The target is a dirigent protein from Musa: MASRPSNPSPSLLFLFLFMISSGIAAQKTTHLHFYFHETVRGPDATSIVVASLHKNSSTFGDIHVFDNALRESADPSSKLIGRAQGLATSSSLTDLSALTAINLVFTAGELNGSTLSLFGRVEGVTGPDDRSIVGGSGLFRLARGFALSRTVNISSTGYIVEFDVHVKHYY

The starting design is an 83-residue minibinder: NEEVEDLKKFLKRLMKQVKKEMEQKIQRYKDGDNGEEDEERFKEEMEMANQFLKVHSDMLKGLYENPTEDVLEMVRDHLFPFR

In silico complex, binder last:
């Protein structure tokens, strides 16, 4: 009995659509945990104010640019795993809040050379904050997700912020 | 000078806002259904707010008592409280 090619059966089309709709075979979920280390003062400052009017008691319109270390722990001597490079701008007339746009650039391990694009609003001073992962590169191409953050140390020279990042991405 | 007075006003406003945020978090905690994770998170948030207030209170004190250029530079470096 000779077999002949047939139209894709409804079962095969359904299985194909199921595989695509589930995303299980191609999608990866990654959780990253790290500490953002910002130095605002001294010769080793990693964060600077590049625009500010200082005309009254308002920060509206201030722009802050930074290149902050990402480390495994809150210990300033802990392993460097990347850099947070970006800007924040005080963009509320009434509240203490800022728009942030940050590249999380990984420089160690399996993630070396990959990036995540963080975009979102921070409000208040103490956190927690919830911001969007709107993209990425390398291992994180097509990434989407969110980053939760909270400040864990404040000193006269800087800030340390704990990050928990949850991202879905394509291989 | 004019900058010193502006910086004093800014620090007072900033500290007032943090105190307001603390009060709101306290009220939410009192009103909420709190588990152990919620209590630990609340304590950590209060501790961080207190550290913030301490650092900025010392800056404000410096502006009132002896506003040297070093003090002004320290305040300017902390003008952007967002992280």
């Amino acid at each position: 009995m000779a077999s002949r090619p047939s139209n894709p059966s409804p079962s095969l089309l359904f299985l194909f659509l199921f595989m695509i709709s589930s995303g299980i075979a191609a999608q990866k979920t990654t959780h990253l945990h790290f500490y953002f280390h910002e130095t605002v003062r001294g010769p080793d400052a990693t964060s600077i104010v590049v625009a500010s009017l200082h005309k009254n008691s308002s920060t509206f319109g201030d722009i802050h640019v930074f290149d902050n270390a990402l480390r495994e722990s809150a210990d300033p001597s802990s392993k460097l795993i990347g850099r947070a490079q970006g800007l924040a701008t005080s963009s509320s007339l009434t509240d203490l809040s800022a728009l942030t746009a940050i590249n999380l650039v990984f420089t160690a391990g399996e993630l070396n050379g990959s990036t995540l694009s963080l975009f979102g609003r921070v409000e208040g001073v103490t956190g927690p904050d919830d911001r969007s992962i709107v993209g990425g590169s390398g291992l994180f191409r097509l990434a989407r997700g969110f980053a939760l953050s909270r400040t864990v140390n404040i000193s006269s020279t800087g800030y340390i912020v704990e990050f928990d990042v949850h991202v879905k991405h394509y291989y | 000078n004019e900058e010193v007075e502006d910086l004093k006003k800014f620090l007072k406003r900033l500290m007032k806002q943090v105190k307001k945020e603390m009060e709101q978090k306290i009220q939410r905690y009192k009103d909420g259904d709190n588990g152990e994770e919620d209590e630990e998170r609340f304590k950590e948030e209060m501790e961080m707010a207190n550290q913030f207030l301490k650092v900025h209170s010392d800056m404000l004190k410096g502006l009132y008592e002896n506003p040297t250029e070093d003090v002004l530079e320290m305040v300017r470096d902390h003008l952007f409280p967002f992280r």

The site spans target strands and the loops beside them. Binder helix 1 lies along the loops bearing target N56, L96 and V125, helix 2 follows target R150 to S155, and helix 3 meets target V40 and R41. The binder's C-terminal tail lies across the strands. All structures and binding effects here are computed predictions, not experimental findings.

## Trial 1: E44R

Binder E44, in helix 2, forms a salt bridge with target R150. The predicted consequence of E44R for complex formation: no real difference. R44 finds no lasting partner, suggesting that the bridge contributes little. The start remains the incumbent, the best design so far.

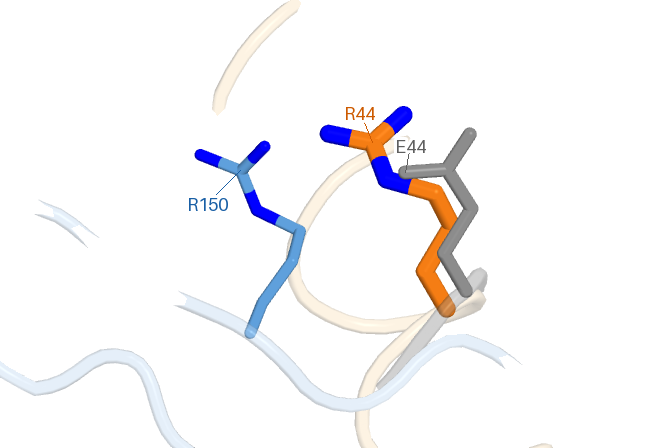
E44R beside target R150, with the old side chain gray, the new one orange and target residues blue. In every panel, a dashed line is a polar contact in that particular model; the text goes by what most predictions agree on, which may be fewer bonds.

## Trial 2: D77E and F80Y

Binder D77, in helix 3, pairs with target R41, while tail residue F80 rests against target H64, A88, T89 and S90. Think of D77E with F80Y as neutral for predicted binding. E77 keeps the salt bridge, and Y80 keeps the ring's partners while adding target A98. Both largely preserve the chemistry, and neither is kept.

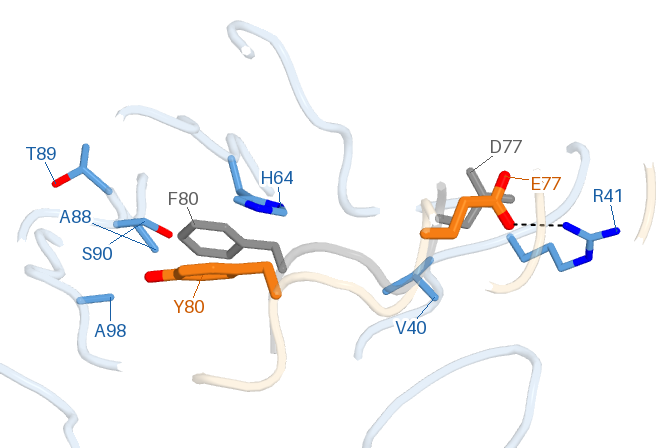
D77E and F80Y with target R41, H64, A88, T89, S90 and A98.

## Trial 3: V55Q

Binder V55, in helix 2, touches target S155. Carrying V55Q, the binder is expected to attach about as firmly, so the incumbent stands. Q55 only grazes target S156, which suggests that the small valine contact is dispensable.

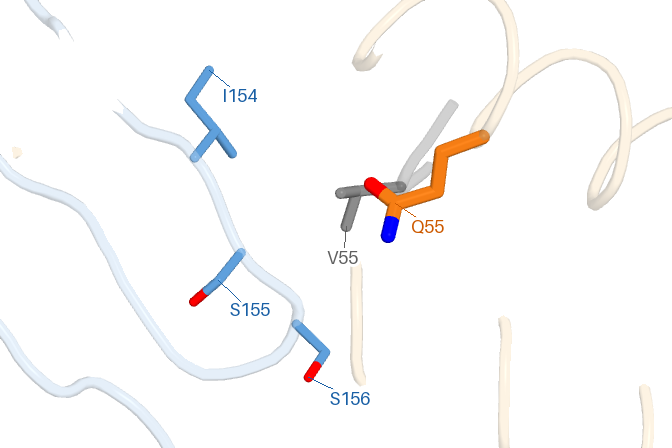
V55Q near target I154, S155 and S156.

## Trial 4: R83D

The binder's last residue, R83, forms a salt bridge with target E38, lies against target Y159 and V161, and hydrogen-bonds through its backbone to target R131. The modelled effect of R83D on complex formation: essentially none. The pose shifts, leaving D83 just brushing target V49 and H54. A new salt bridge between the binder's own R41 and target E162 may compensate. The substitution is not kept.

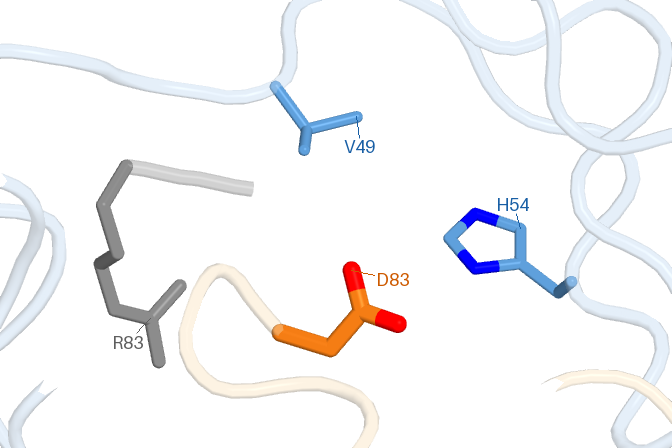
R83D with target V49 and H54, the old binder overlaid on the new pose.

## Trial 5: L14S and M48R

Binder L14, in helix 1, touches target L96, and M48, in helix 2, lies along target T151 to I154. Consider L14S with M48R a neutral pair for computed binding. S14 nearly loses L96, while R48 contacts target T126, T151 and V152 and hydrogen-bonds to the V152 backbone. New polar contacts may offset lost hydrophobic ones. The incumbent stays.

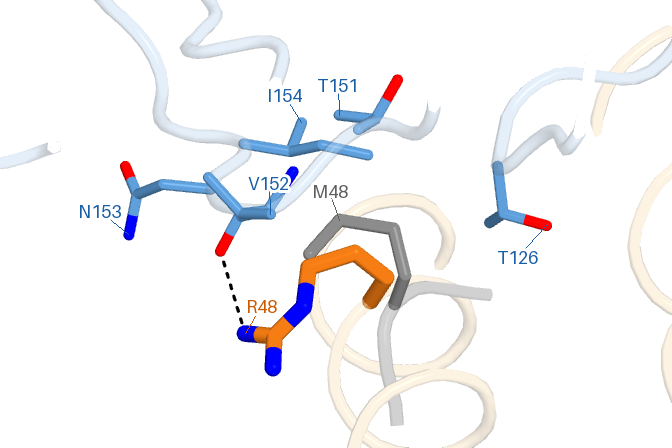
M48R among target T126 and T151 to I154.

## Trial 6: R83Y

Binder R83 links the tail to target E38, R131, Y159 and V161. With R83Y, the binder is predicted to hold on about equally well. Y83 retains R131 and V161 and hydrogen-bonds to target T151 and the V125 backbone, while binder F80 loses much of its packing. These changes may cancel, and R83 stays.

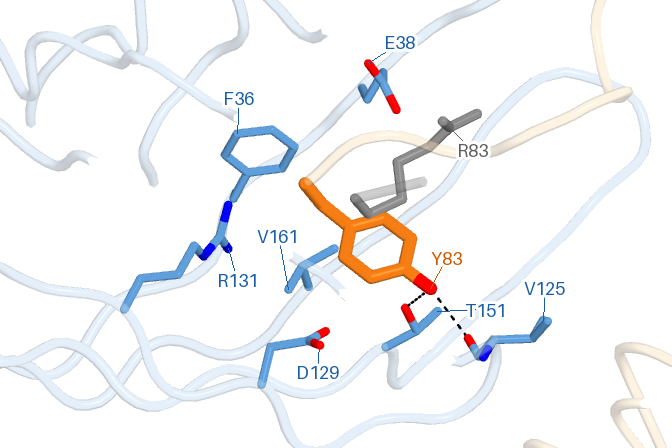
R83Y with target E38, V125, R131, T151 and V161.

## Trial 7: D77S

Binder D77 lies against target R41 and pairs with its charge. The predicted result of D77S for complex formation: a gain, making this the incumbent. S77 gives up the bridge and touches target V40. Elsewhere, binder V18, E21 and Q51 gain packing against target T126, V125 and I154, respectively. The smaller side chain may let the helices settle more closely in this design.

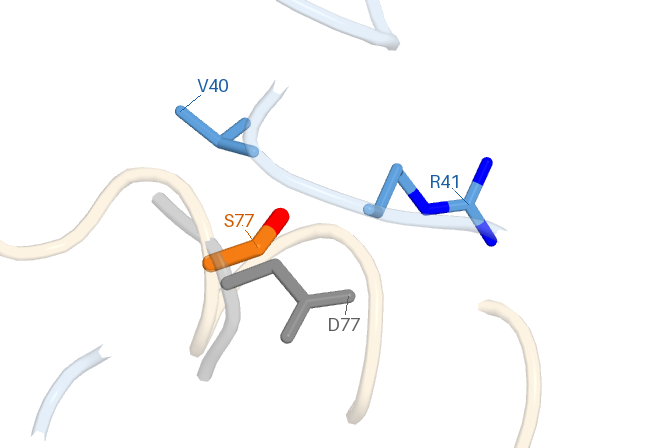
D77S beside target V40 and R41.

## Trial 8: E44Q and H78Y

Binder E44 pairs with target R150, while H78, ending helix 3, touches target S156 and Y159 and hydrogen-bonds to the S155 backbone. Think of E44Q with H78Y as a large downgrade to predicted binding, and neither is kept.

Q44 loses the bridge. Y78 adds contacts with target V40, T157 and G158, but binder V18 and E21 lose contacts at target V125 and T126. Since E44R is tolerated, the bulkier ring is the likelier cause, though no trial isolates it.

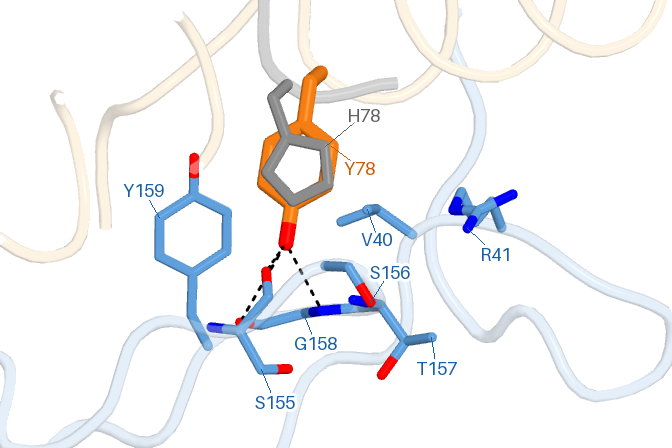
H78Y with target V40, R41 and S155 to Y159.

## Trial 9: Q17A

Binder Q17, in helix 1, rests against target L96 and V125. Carrying Q17A, the binder is expected to attach less firmly, so Q17 stays. A17 scarcely reaches L96, and binder V18 and E21 again lose contacts at target V125 and T126. Glutamine's length probably helps seat the helix across both loops.

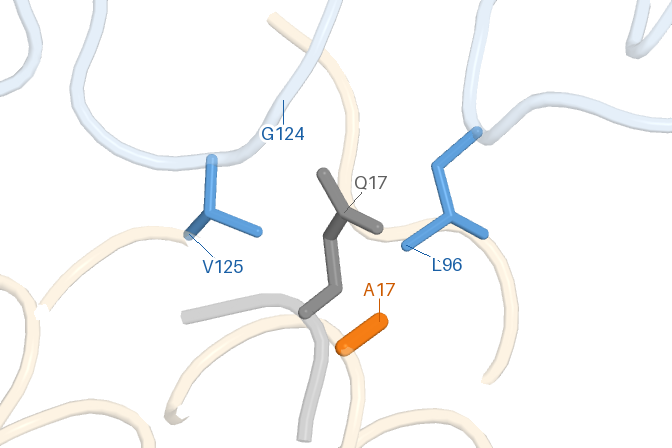
Q17A near target L96, G124 and V125.

## Trial 10: M74Q and F82A

Binder M74, in helix 3, touches target R41 and S156, and tail residue F82 sits among target L96, S97, A98, V122 and G124. The computed consequence of M74Q with F82A for the complex: a loss, so both are dropped. Q74 retains R41, but the tail rearranges. A82 moves to target E38 and F66, and binder R83 loses its salt bridge. Removing the ring from a largely nonpolar patch is a plausible cause, although M74Q may contribute.

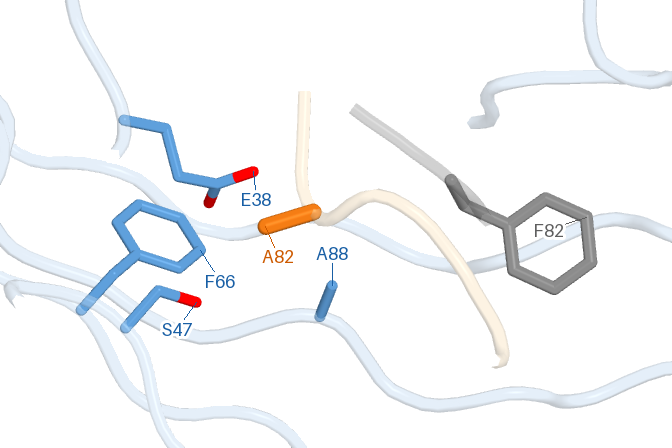
F82A with target E38, S47, F66 and A88, the old binder overlaid on the new pose.

## Trial 11: P81M

Binder P81, in the tail, touches target V125. Regard P81M as a downgrade to modelled binding, leaving the incumbent in place. M81 contacts target Y159 instead, binder R83 loses that partner, and binder F80 loses target S90 and A98. Proline's rigidity may be what positions its neighbours.

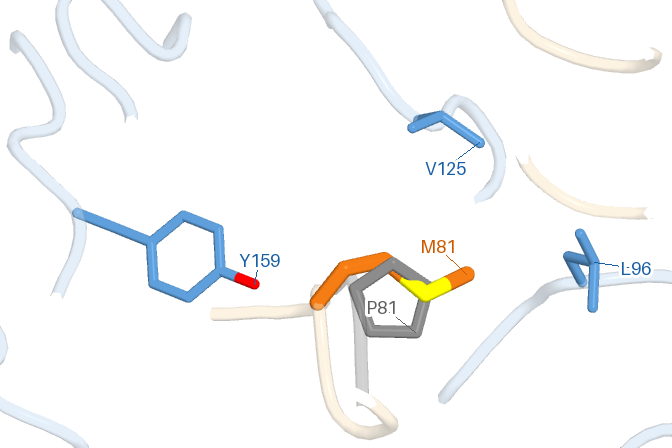
P81M with target L96, V125 and Y159.

## Trial 12: M48V and L79R

Binder M48 lies along target T151 to I154, while tail residue L79 only skims target H54 and T59. Carrying M48V and L79R, the binder is predicted to attach more firmly and becomes the incumbent. V48 keeps just T151 and V152. R79 forms a salt bridge with target D62, rests on T59 and hydrogen-bonds to the S58 backbone. That polar pairing could explain the gain, but neither substitution is tested alone.

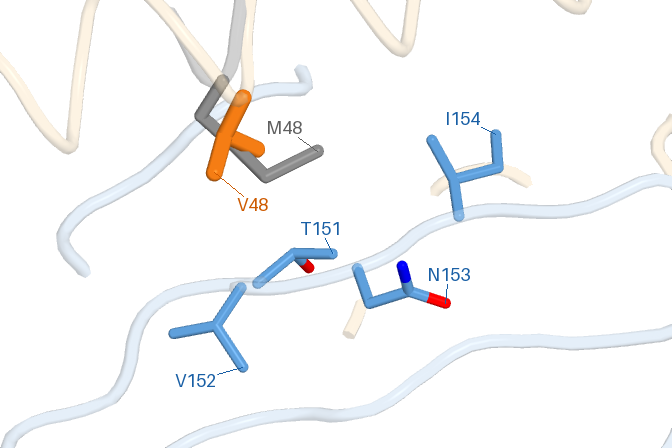
M48V along target T151, V152, N153 and I154.

## Trial 13: E47K and S77D

Binder E47, in helix 2, has no stable target partner, and S77 now touches target V40 and R41. The predicted effect of E47K with S77D on complex formation: no clear difference. K47 hardly reaches target V152, and D77 restores the R41 bridge while losing V40, perhaps an even exchange. Neither is kept.

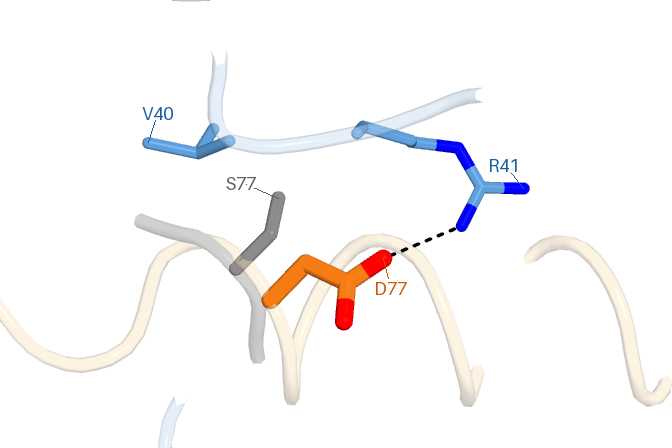
S77D beside target V40 and R41.

## Trial 14: S77D

Binder S77, against target V40 and R41, now changes alone. Think of S77D as neutral for expected binding, so S77 stays. D77 again pairs with target R41. Serine's advantage in trial 7 thus seems to depend on the surrounding sequence, and the contacts do not show why it fades alongside V48 and R79.

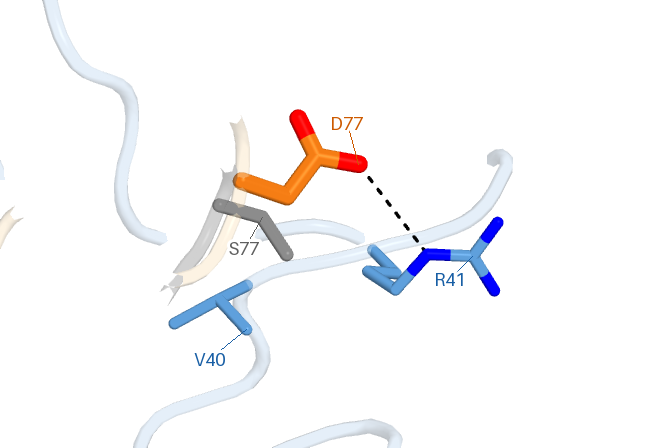
The single substitution S77D with target V40 and R41.

## Trial 15: E47K

Binder E47, which makes no consistent target contact, also changes alone. With E47K, the binder is modelled to attach with similar firmness, and the incumbent holds. K47 merely brushes target V152, so this position is probably too peripheral for its charge to matter.

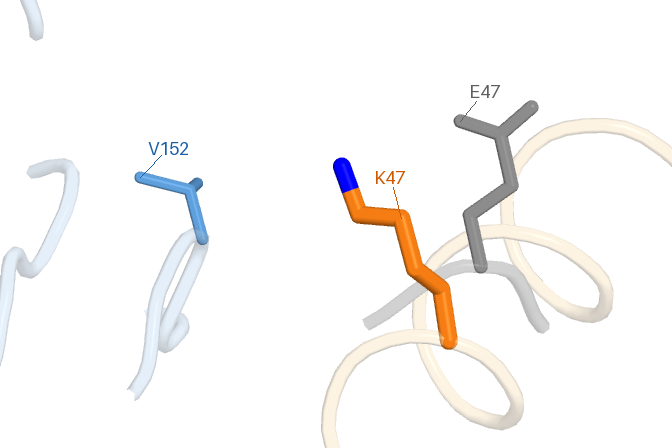
E47K near target V152.

## The best design and what the target favors

The best design overall comes from trial 12: NEEVEDLKKFLKRLMKQVKKEMEQKIQRYKDGDNGEEDEERFKEEMEVANQFLKVHSDMLKGLYENPTEDVLEMVRSHRFPFR

It carries M48V, D77S and L79R, has a confidently modelled interface, and is predicted to bind far better than the start.

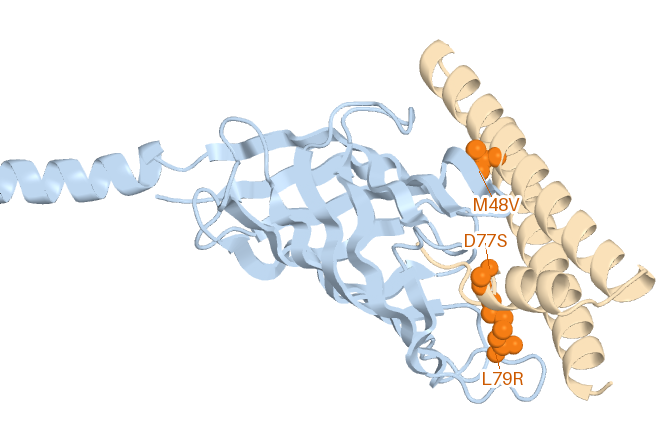
The final complex, with the target pale blue, the binder pale orange and side chains that differ from the start as orange spheres.

The predictions favor a tail with aromatic rings at binder positions 80 and 82, facing the target patches around A88 and V122, and a proline between them. They favor arginine at 79, near target D62, together with valine at 48. In helix 1, they prefer the reach of Q17, which with V18 and E21 engages the target's V125 and T126 loop. In helix 3, histidine at 78 and methionine at 74 are the safer choices, and serine at 77 matches or beats aspartate.

Binder positions 44, 47, 55 and 83 tolerate the substitutions tried, even where a salt bridge is lost. The predictions argue against trimming Q17 to alanine, replacing P81 with methionine, combining M74Q with F82A and, above all, combining E44Q with H78Y.